The target is an anti-sigma factor antagonist from Variovorax.

Target sequence: MEISSQTEGTHVLVINLREDNLDASNVAEFKETVLALIQPYAHVVLDLTGVKFIDSSGLGAMILCLRQLNARQGDIRLCNLSVTVLALFELMRMNRVFNIHSSREAAVASFG

Starting nanobody, numbered sequentially along the chain: QVQLAESGGGLVQAGGSLRLSCAASGRIGPNFAMGWFRQAPGKERDFVAGILWSDGSTYYADSVKGRFTITRDNYKNTLYLQMDSLKPEDTAVYYCKGVDVNAFSLEISEVWGQGTLVTVSS

Modelled complex:
Amino acid sequence: MEISSQTEGTHVLVINLREDNLDASNVAEFKETVLALIQPYAHVVLDLTGVKFIDSSGLGAMILCLRQLNARQGDIRLCNLSVTVLALFELMRMNRVFNIHSSREAAVASFG
Amino acid sequence: QVQLAESGGGLVQAGGSLRLSCAASGRIGPNFAMGWFRQAPGKERDFVAGILWSDGSTYYADSVKGRFTITRDNYKNTLYLQMDSLKPEDTAVYYCKGVDVNAFSLEISEVWGQGTLVTVSS
Repeated sequence: MEISSQTEGTHVLVINLREDNLDASNVAEFKETVLALIQPYAHVVLDLTGVKFIDSSGLGAMILCLRQLNARQGDIRLCNLSVTVLALFELMRMNRVFNIHSSREAAVASFG
Repeated sequence: QVQLAESGGGLVQAGGSLRLSCAASGRIGPNFAMGWFRQAPGKERDFVAGILWSDGSTYYADSVKGRFTITRDNYKNTLYLQMDSLKPEDTAVYYCKGVDVNAFSLEISEVWGQGTLVTVSS
């Protein structure tokens, strides 16, 4: 599983998931890596460029990250959802759960 | 423009089964997603189950996992919800929802059916 991260501005962590999917086959590695990466941060952007599919396991992992950040008055915000993932999120009303932006720049700026 | 028509609602005893249908008409794009929602009296519409039309991947609310099964018939453009082991708490108006995203404009189009009443008596 390929995950990269970088800090934008003062205190926004941007995480790039460089996989075609987030599902049961890779969700354990995603959780382990991402939960460790977000520990010193309150403001996180998850860039979903290239992700074509997210199953219920993947969605659950994203909600876990959200809950951990919310517990310390932080947030995880999403950007660059594919049209297929966006349709799924709109269907399941995940746009009421996550802050979703059309670009990395917009998602990072939303914390300022 | 897509139109949705639900059918199959009715009265059923607790522990019984019911099958809902949602017929979709019009142009269905490759990014289309369909699902079922329900609204009990005085409550918001809650997600029940969904399916991505392109690959058939399915998603369920925790409250219905193992009891409800969503399926599709691509030939008839029809979505089904098989509801087994029904409980009085499943009493609601059930709505079919469709969502399409235009790949060029990223505009979201939502459509709802008229709803079909399911009553589960104890």

Every structure and outcome here comes from prediction, not from measurement.

Round one tried Ala33→Val in the binder's CDR1, where the alanine rested against the target's Ala87 and Leu91. Once this mutation was made, the binder was predicted to hold the target more loosely. Valine kept those neighbors and added the target's Leu88, while the binder's Glu44 gained a salt bridge to the target's Arg96. These gains did not explain the decline, though a branched side chain may have crowded the helix. Alanine stayed.

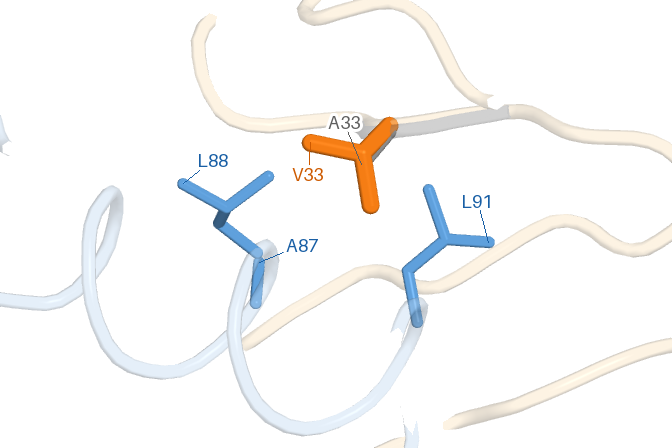
Ala33→Val, with the old side chain in gray, the new one in orange, and the target's Ala87, Leu88 and Leu91 in blue. Here and below, any dashes link polar atoms that lie close in one sampled model; some don't hold up in repeat predictions, and the text doesn't count them.

Next came Leu52→Tyr in CDR2, replacing a leucine that touched the target's Phe53, Thr84 and Leu88. The model suggested that this left affinity lower than before. The variant could not be placed reliably on the target, but a plausible reading is that the long, rigid ring did not fit the leucine's space.

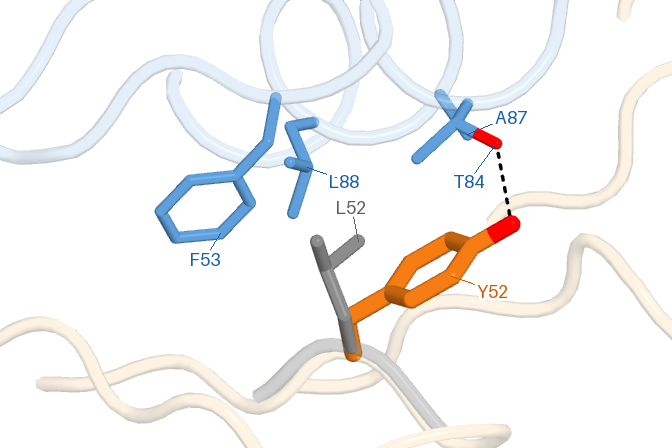
Leu52→Tyr beside the target's Phe53, Thr84, Ala87 and Leu88.

Round three tested Tyr59→Arg, also in CDR2. The tyrosine lay against the target's Phe53, Asp55, Leu88 and Met92 and hydrogen-bonded to the backbone of its Ile54. Placed in the starting design, arginine seemed highly unfavorable to predicted binding. No trustworthy pose emerged. Even with an aspartate nearby, a flexible, charged chain was probably a poor substitute for a ring covering hydrophobic surface.

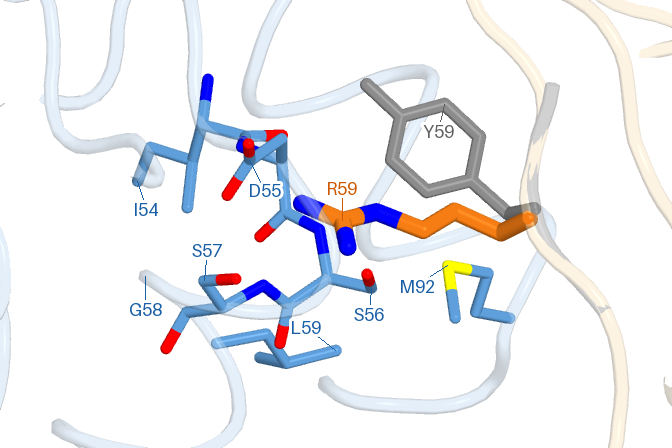
Tyr59→Arg, laid onto the earlier design's pose, with the target's Ile54 through Leu59 and Met92.

Round four moved to CDR3 with Leu106→Lys, where the leucine only grazed the target's Val83. When it came to this mutation, predicted binding got better. Lysine lay along the target's Val83 and Leu86 and hydrogen-bonded to the backbone of its Leu81. A carbon chain ending in an amine likely suited this hydrophobic patch with a polar edge. Although the binder's Leu52 and Val99 lost touch with the target's Thr84 and Ala87, respectively, this became the best design so far.

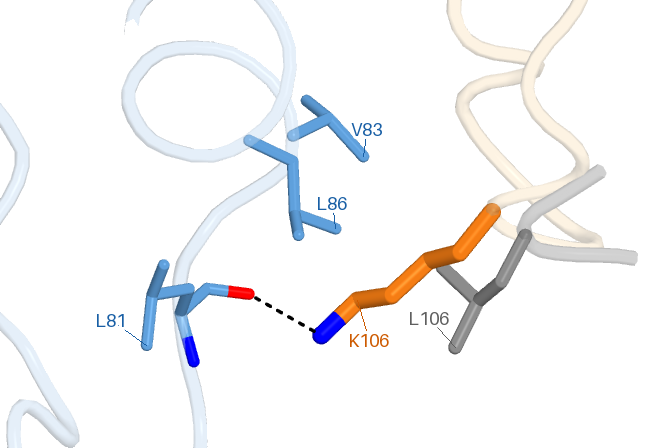
Leu106→Lys with the target's Leu81, Val83 and Leu86.

With Lys106 in place, round five tried Val101→Phe in CDR3. The valine nestled among the target's Val83, Leu86 and Ala87. Once it carried phenylalanine, the binder was expected to bind far more loosely. Its position on the target was uncertain, but the ring was probably too large for this spot against the helix.

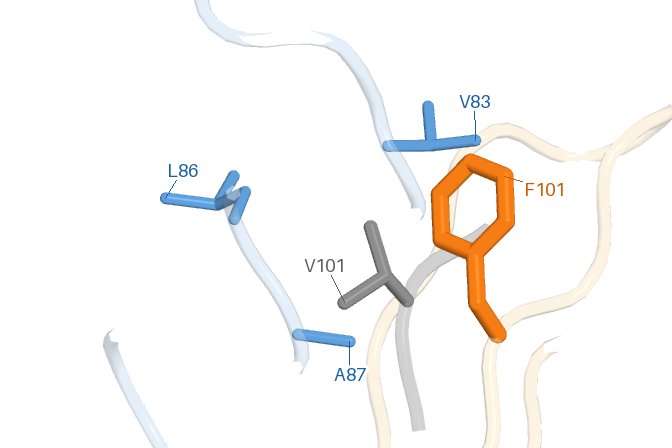
Val101→Phe beside the target's Val83, Leu86 and Ala87.

Round six made Lys106→Ile, replacing the lysine that reached the target's Leu81, Val83 and Leu86. The model put affinity lower than that of the best design so far. Isoleucine made no lasting contact, perhaps because it was shorter and had no amine to offer. The binder's Phe37, Tyr59 and Ala103 picked up contacts with the target's Leu91, Ile54 and Val83, respectively, but these did not compensate.

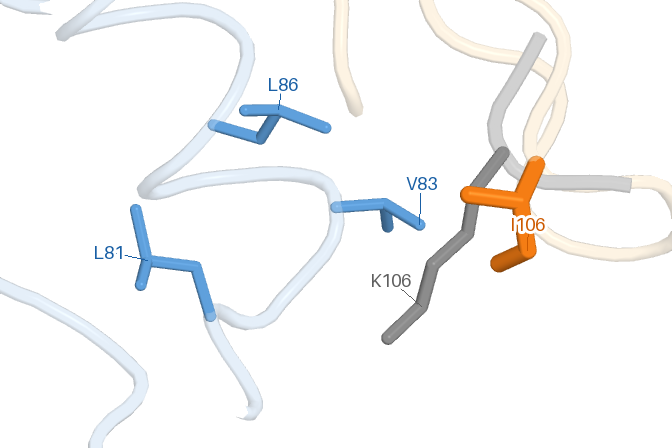
Lys106→Ile with the target's Leu81, Val83 and Leu86.

Round seven returned to CDR2 for Leu52→Phe, at a leucine that by then leaned on the target's Leu88. In the best design so far, the swap seemed very unfavorable to computed binding. There was no dependable pose to inspect. Since tyrosine had also fared poorly, the aromatic ring itself was the likely problem, with or without a hydroxyl.

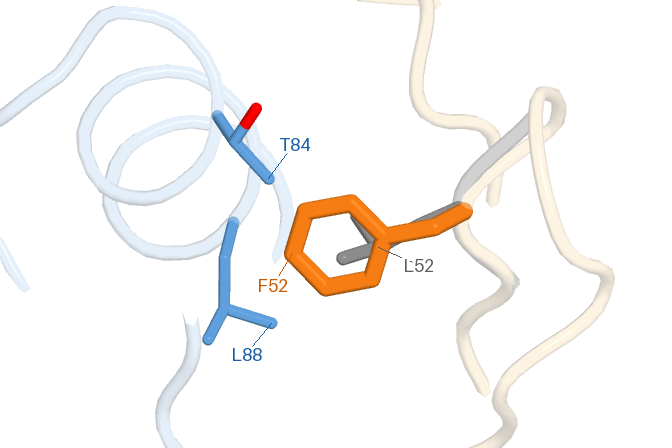
Leu52→Phe, laid onto the earlier design's pose, near the target's Thr84 and Leu88.

Round eight tried Ile108→Leu in CDR3, where the isoleucine rested on the target's Glu90. With this change of branching, predicted binding got worse. Leucine touched the target's Leu86 as well as Glu90, and the binder's Phe37 gained contact with the target's Leu91. The contacts offered no clear reason for the drop, and isoleucine was kept.

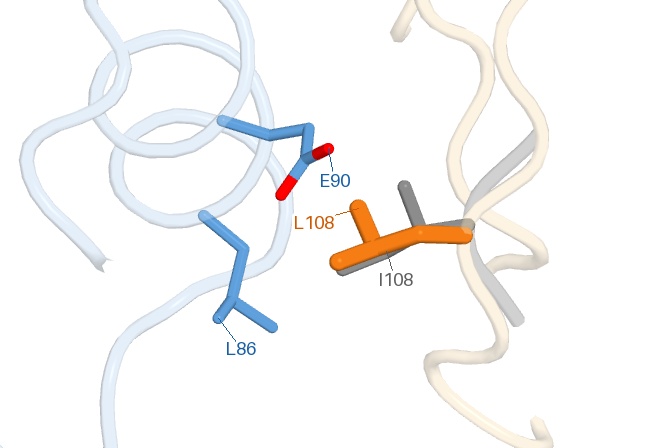
Ile108→Leu beside the target's Leu86 and Glu90.

Lys106→Met followed, exchanging the lysine that bonded to the target's Leu81 backbone and lay across Val83 and Leu86. Once methionine was in, the modelled binder held on more loosely. Of those partners, only Val83 remained. Methionine is long and unbranched like lysine, so the result pointed to the amine as a useful part of the side chain.

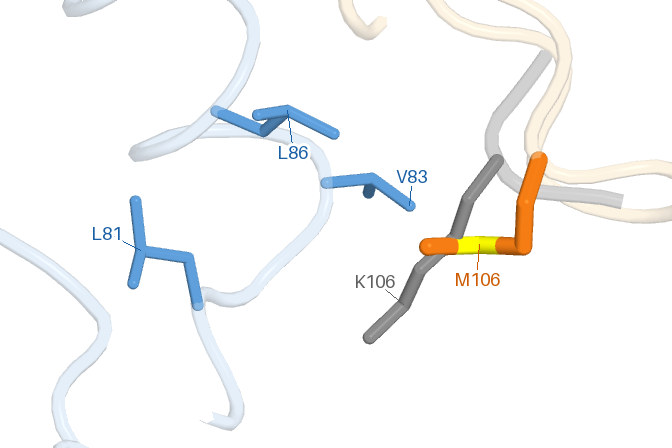
Lys106→Met with the target's Leu81, Val83 and Leu86.

Round ten tested Gly35→Phe in CDR1, where the glycine just brushed the target's Leu91. The model suggested that affinity ended up far lower, and it could not settle on a binding arrangement. The glycine's light contact need not have meant spare room, and a ring may have collided with the target or the binder's own side chains.

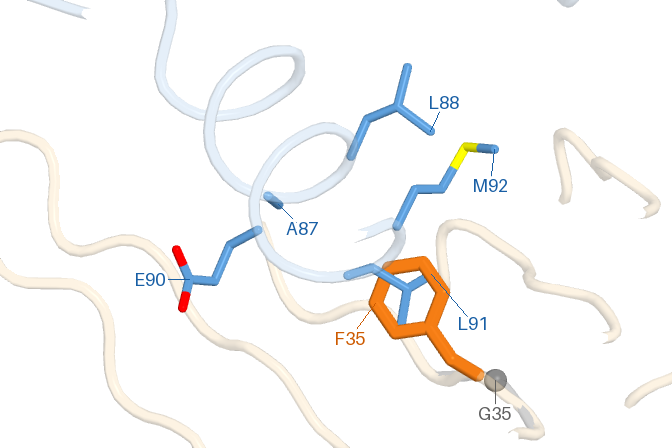
Gly35→Phe, laid onto the earlier design's pose, with the target's Ala87, Leu88, Glu90, Leu91 and Met92.

Round eleven made Val101→Ile, adding a carbon to the CDR3 residue that sat among the target's Val83, Leu86 and Ala87. The addition appeared unfavorable to predicted binding. Isoleucine touched the same residues, so the contacts alone did not explain it. Taken with the phenylalanine result, it suggested that valine already filled the available space.

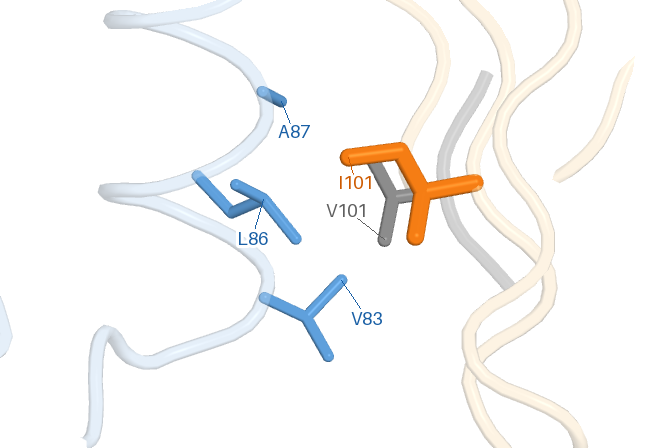
Val101→Ile beside the target's Val83, Leu86 and Ala87.

Next was Gly35→Val, at the CDR1 glycine on the fringe of the target's Leu91. Here, computed binding got much worse. As with phenylalanine, no reliable complex was found, which hinted that even a modest side chain was too much at this position.

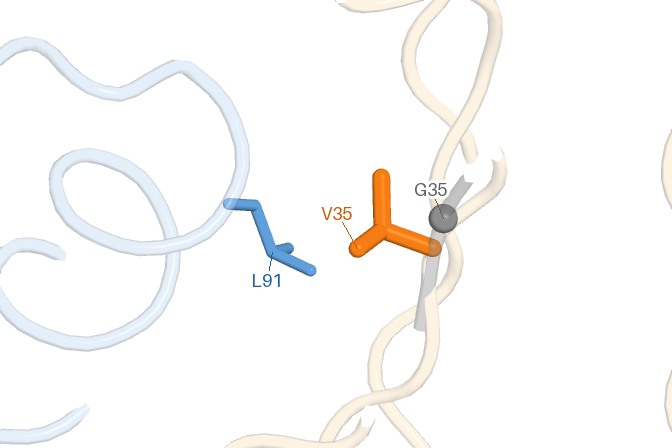
Gly35→Val near the target's Leu91.

Round thirteen tried Lys106→Val, again replacing the side chain that spanned the target's Leu81, Val83 and Leu86. With valine installed, the binder was predicted to bind far more loosely, and its pose was unresolved. Leucine, isoleucine, methionine and valine had now all trailed lysine, plausibly because none combined reach with a hydrogen-bonding tip. Lys106 stayed.

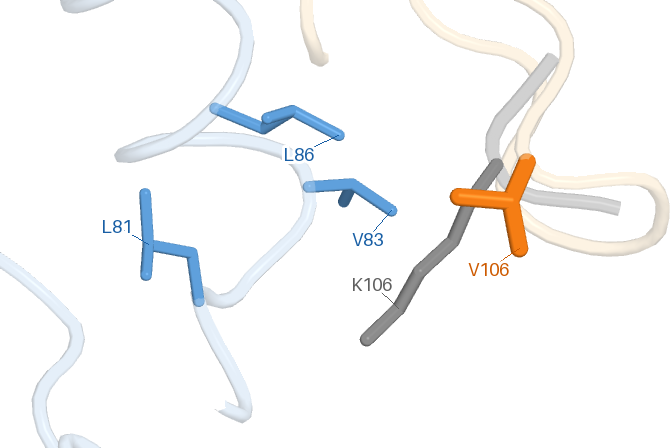
Lys106→Val with the target's Leu81, Val83 and Leu86.

Round fourteen tested Asp55→Trp in the binder's CDR2, where the aspartate made only glancing contact with the target's Phe53. The model suggested that this left affinity higher than before. Tryptophan settled against the target's Phe53 and Thr84, and its broad ring probably suited the phenylalanine better than a small charged group had. The binder's Asn31 also gained a hydrogen bond to the target's Thr84, while its Leu52 and Tyr59 reached the target's Phe53 and Ser56, respectively. The binder's Lys106 lost its hydrogen bond, but Trp55 was carried forward alongside it.

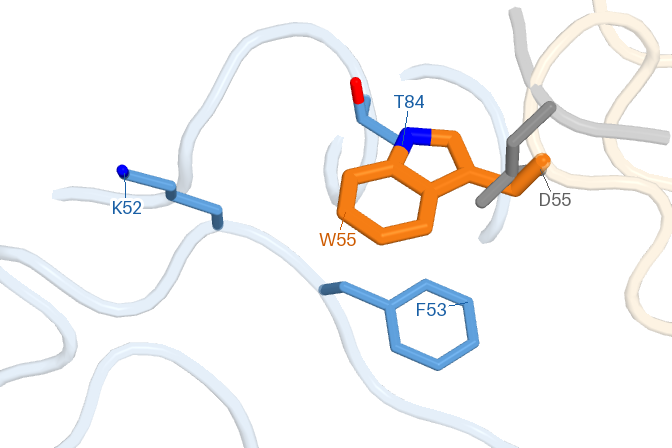
Asp55→Trp beside the target's Lys52, Phe53 and Thr84.

Round fifteen made Tyr59→Ser in CDR2, where the tyrosine hydrogen-bonded to the target's Ile54 backbone and touched its Asp55, Ser56, Leu88 and Met92. Placed in the best design so far, the mutation seemed strongly unfavorable to predicted binding, so tyrosine stayed. Serine reached only Met92 and was probably too short to cover the surface or make the backbone bond. The binder's Asn31 also lost its bond to the target's Thr84, and new contacts from the binder's Phe37 and Lys65 to the target's Leu91 and Ser56, respectively, did not make up for these losses.

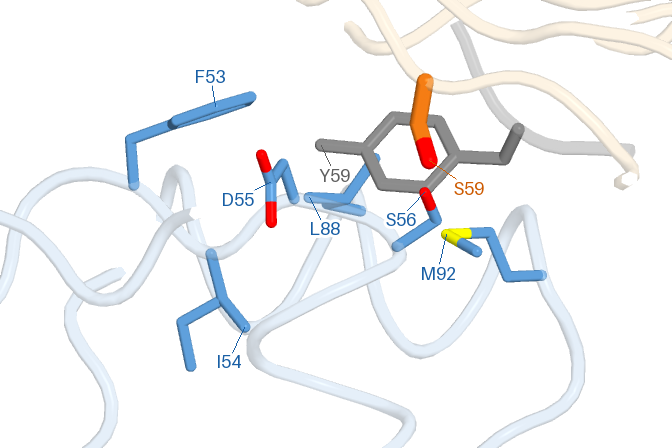
Tyr59→Ser with the target's Phe53, Ile54, Asp55, Ser56, Leu88 and Met92.

Round sixteen tried Phe104→Pro in CDR3, where the phenylalanine had no consistent contact with the target. When it came to this mutation, predicted binding got better, and it was kept. Proline made no lasting contact either, but the binder's Lys106 regained its hydrogen bond to the target's Leu81 backbone and its contact with Leu86. Because proline restricts backbone motion, it may have held the loop in a shape that positioned the lysine.

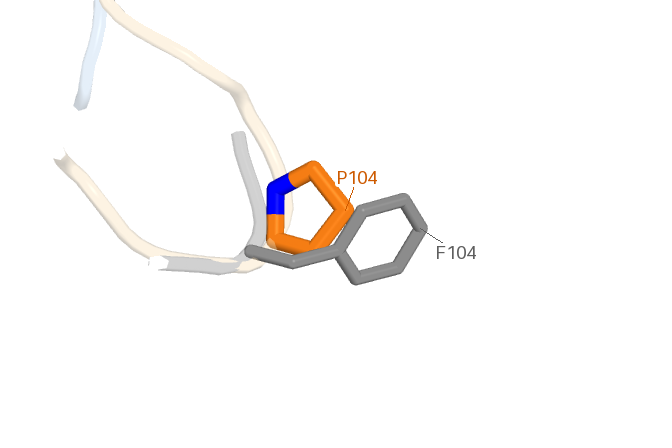
A close-up of Phe104→Pro, with no target residue near enough to be drawn.

The best design overall combined Asp55→Trp, Phe104→Pro and Leu106→Lys. It was predicted to bind far better than the starting nanobody, with a confidently modelled interface.

Final sequence: QVQLAESGGGLVQAGGSLRLSCAASGRIGPNFAMGWFRQAPGKERDFVAGILWSWGSTYYADSVKGRFTITRDNYKNTLYLQMDSLKPEDTAVYYCKGVDVNAPSKEISEVWGQGTLVTVSS

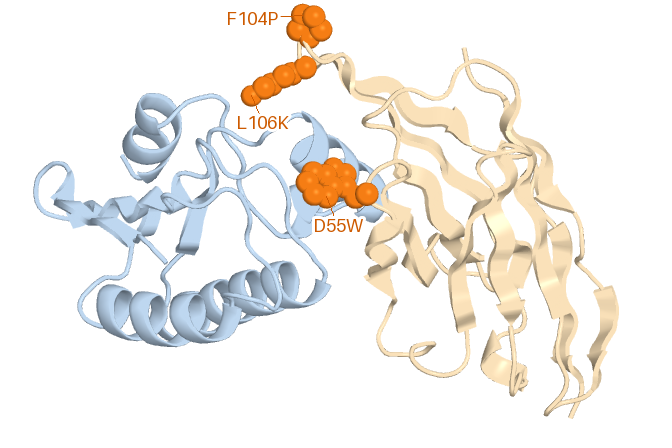
The whole final complex, with the target in pale blue, the binder in pale orange and the mutated side chains as orange spheres.

For this target, the predictions favored a binder that covers both the loop around Phe53 and the helix from Val83 to Met92. At the loop, they favored aromatic side chains at binder positions 55 and 59: tryptophan against the target's Phe53, and tyrosine to cover hydrophobic surface while bonding to its Ile54 backbone. Along the helix, they preferred the binder's small or aliphatic Ala33, Gly35, Leu52, Val101 and Ile108. Near the target's Leu81, they favored lysine at binder position 106 for its reach and polar tip, apparently supported by proline at 104.

The changes they disfavored in the binder were extra bulk at 33, 35 or 101, aromatic rings at 52, leucine at 108, purely hydrophobic side chains at 106, and arginine or serine in place of Tyr59.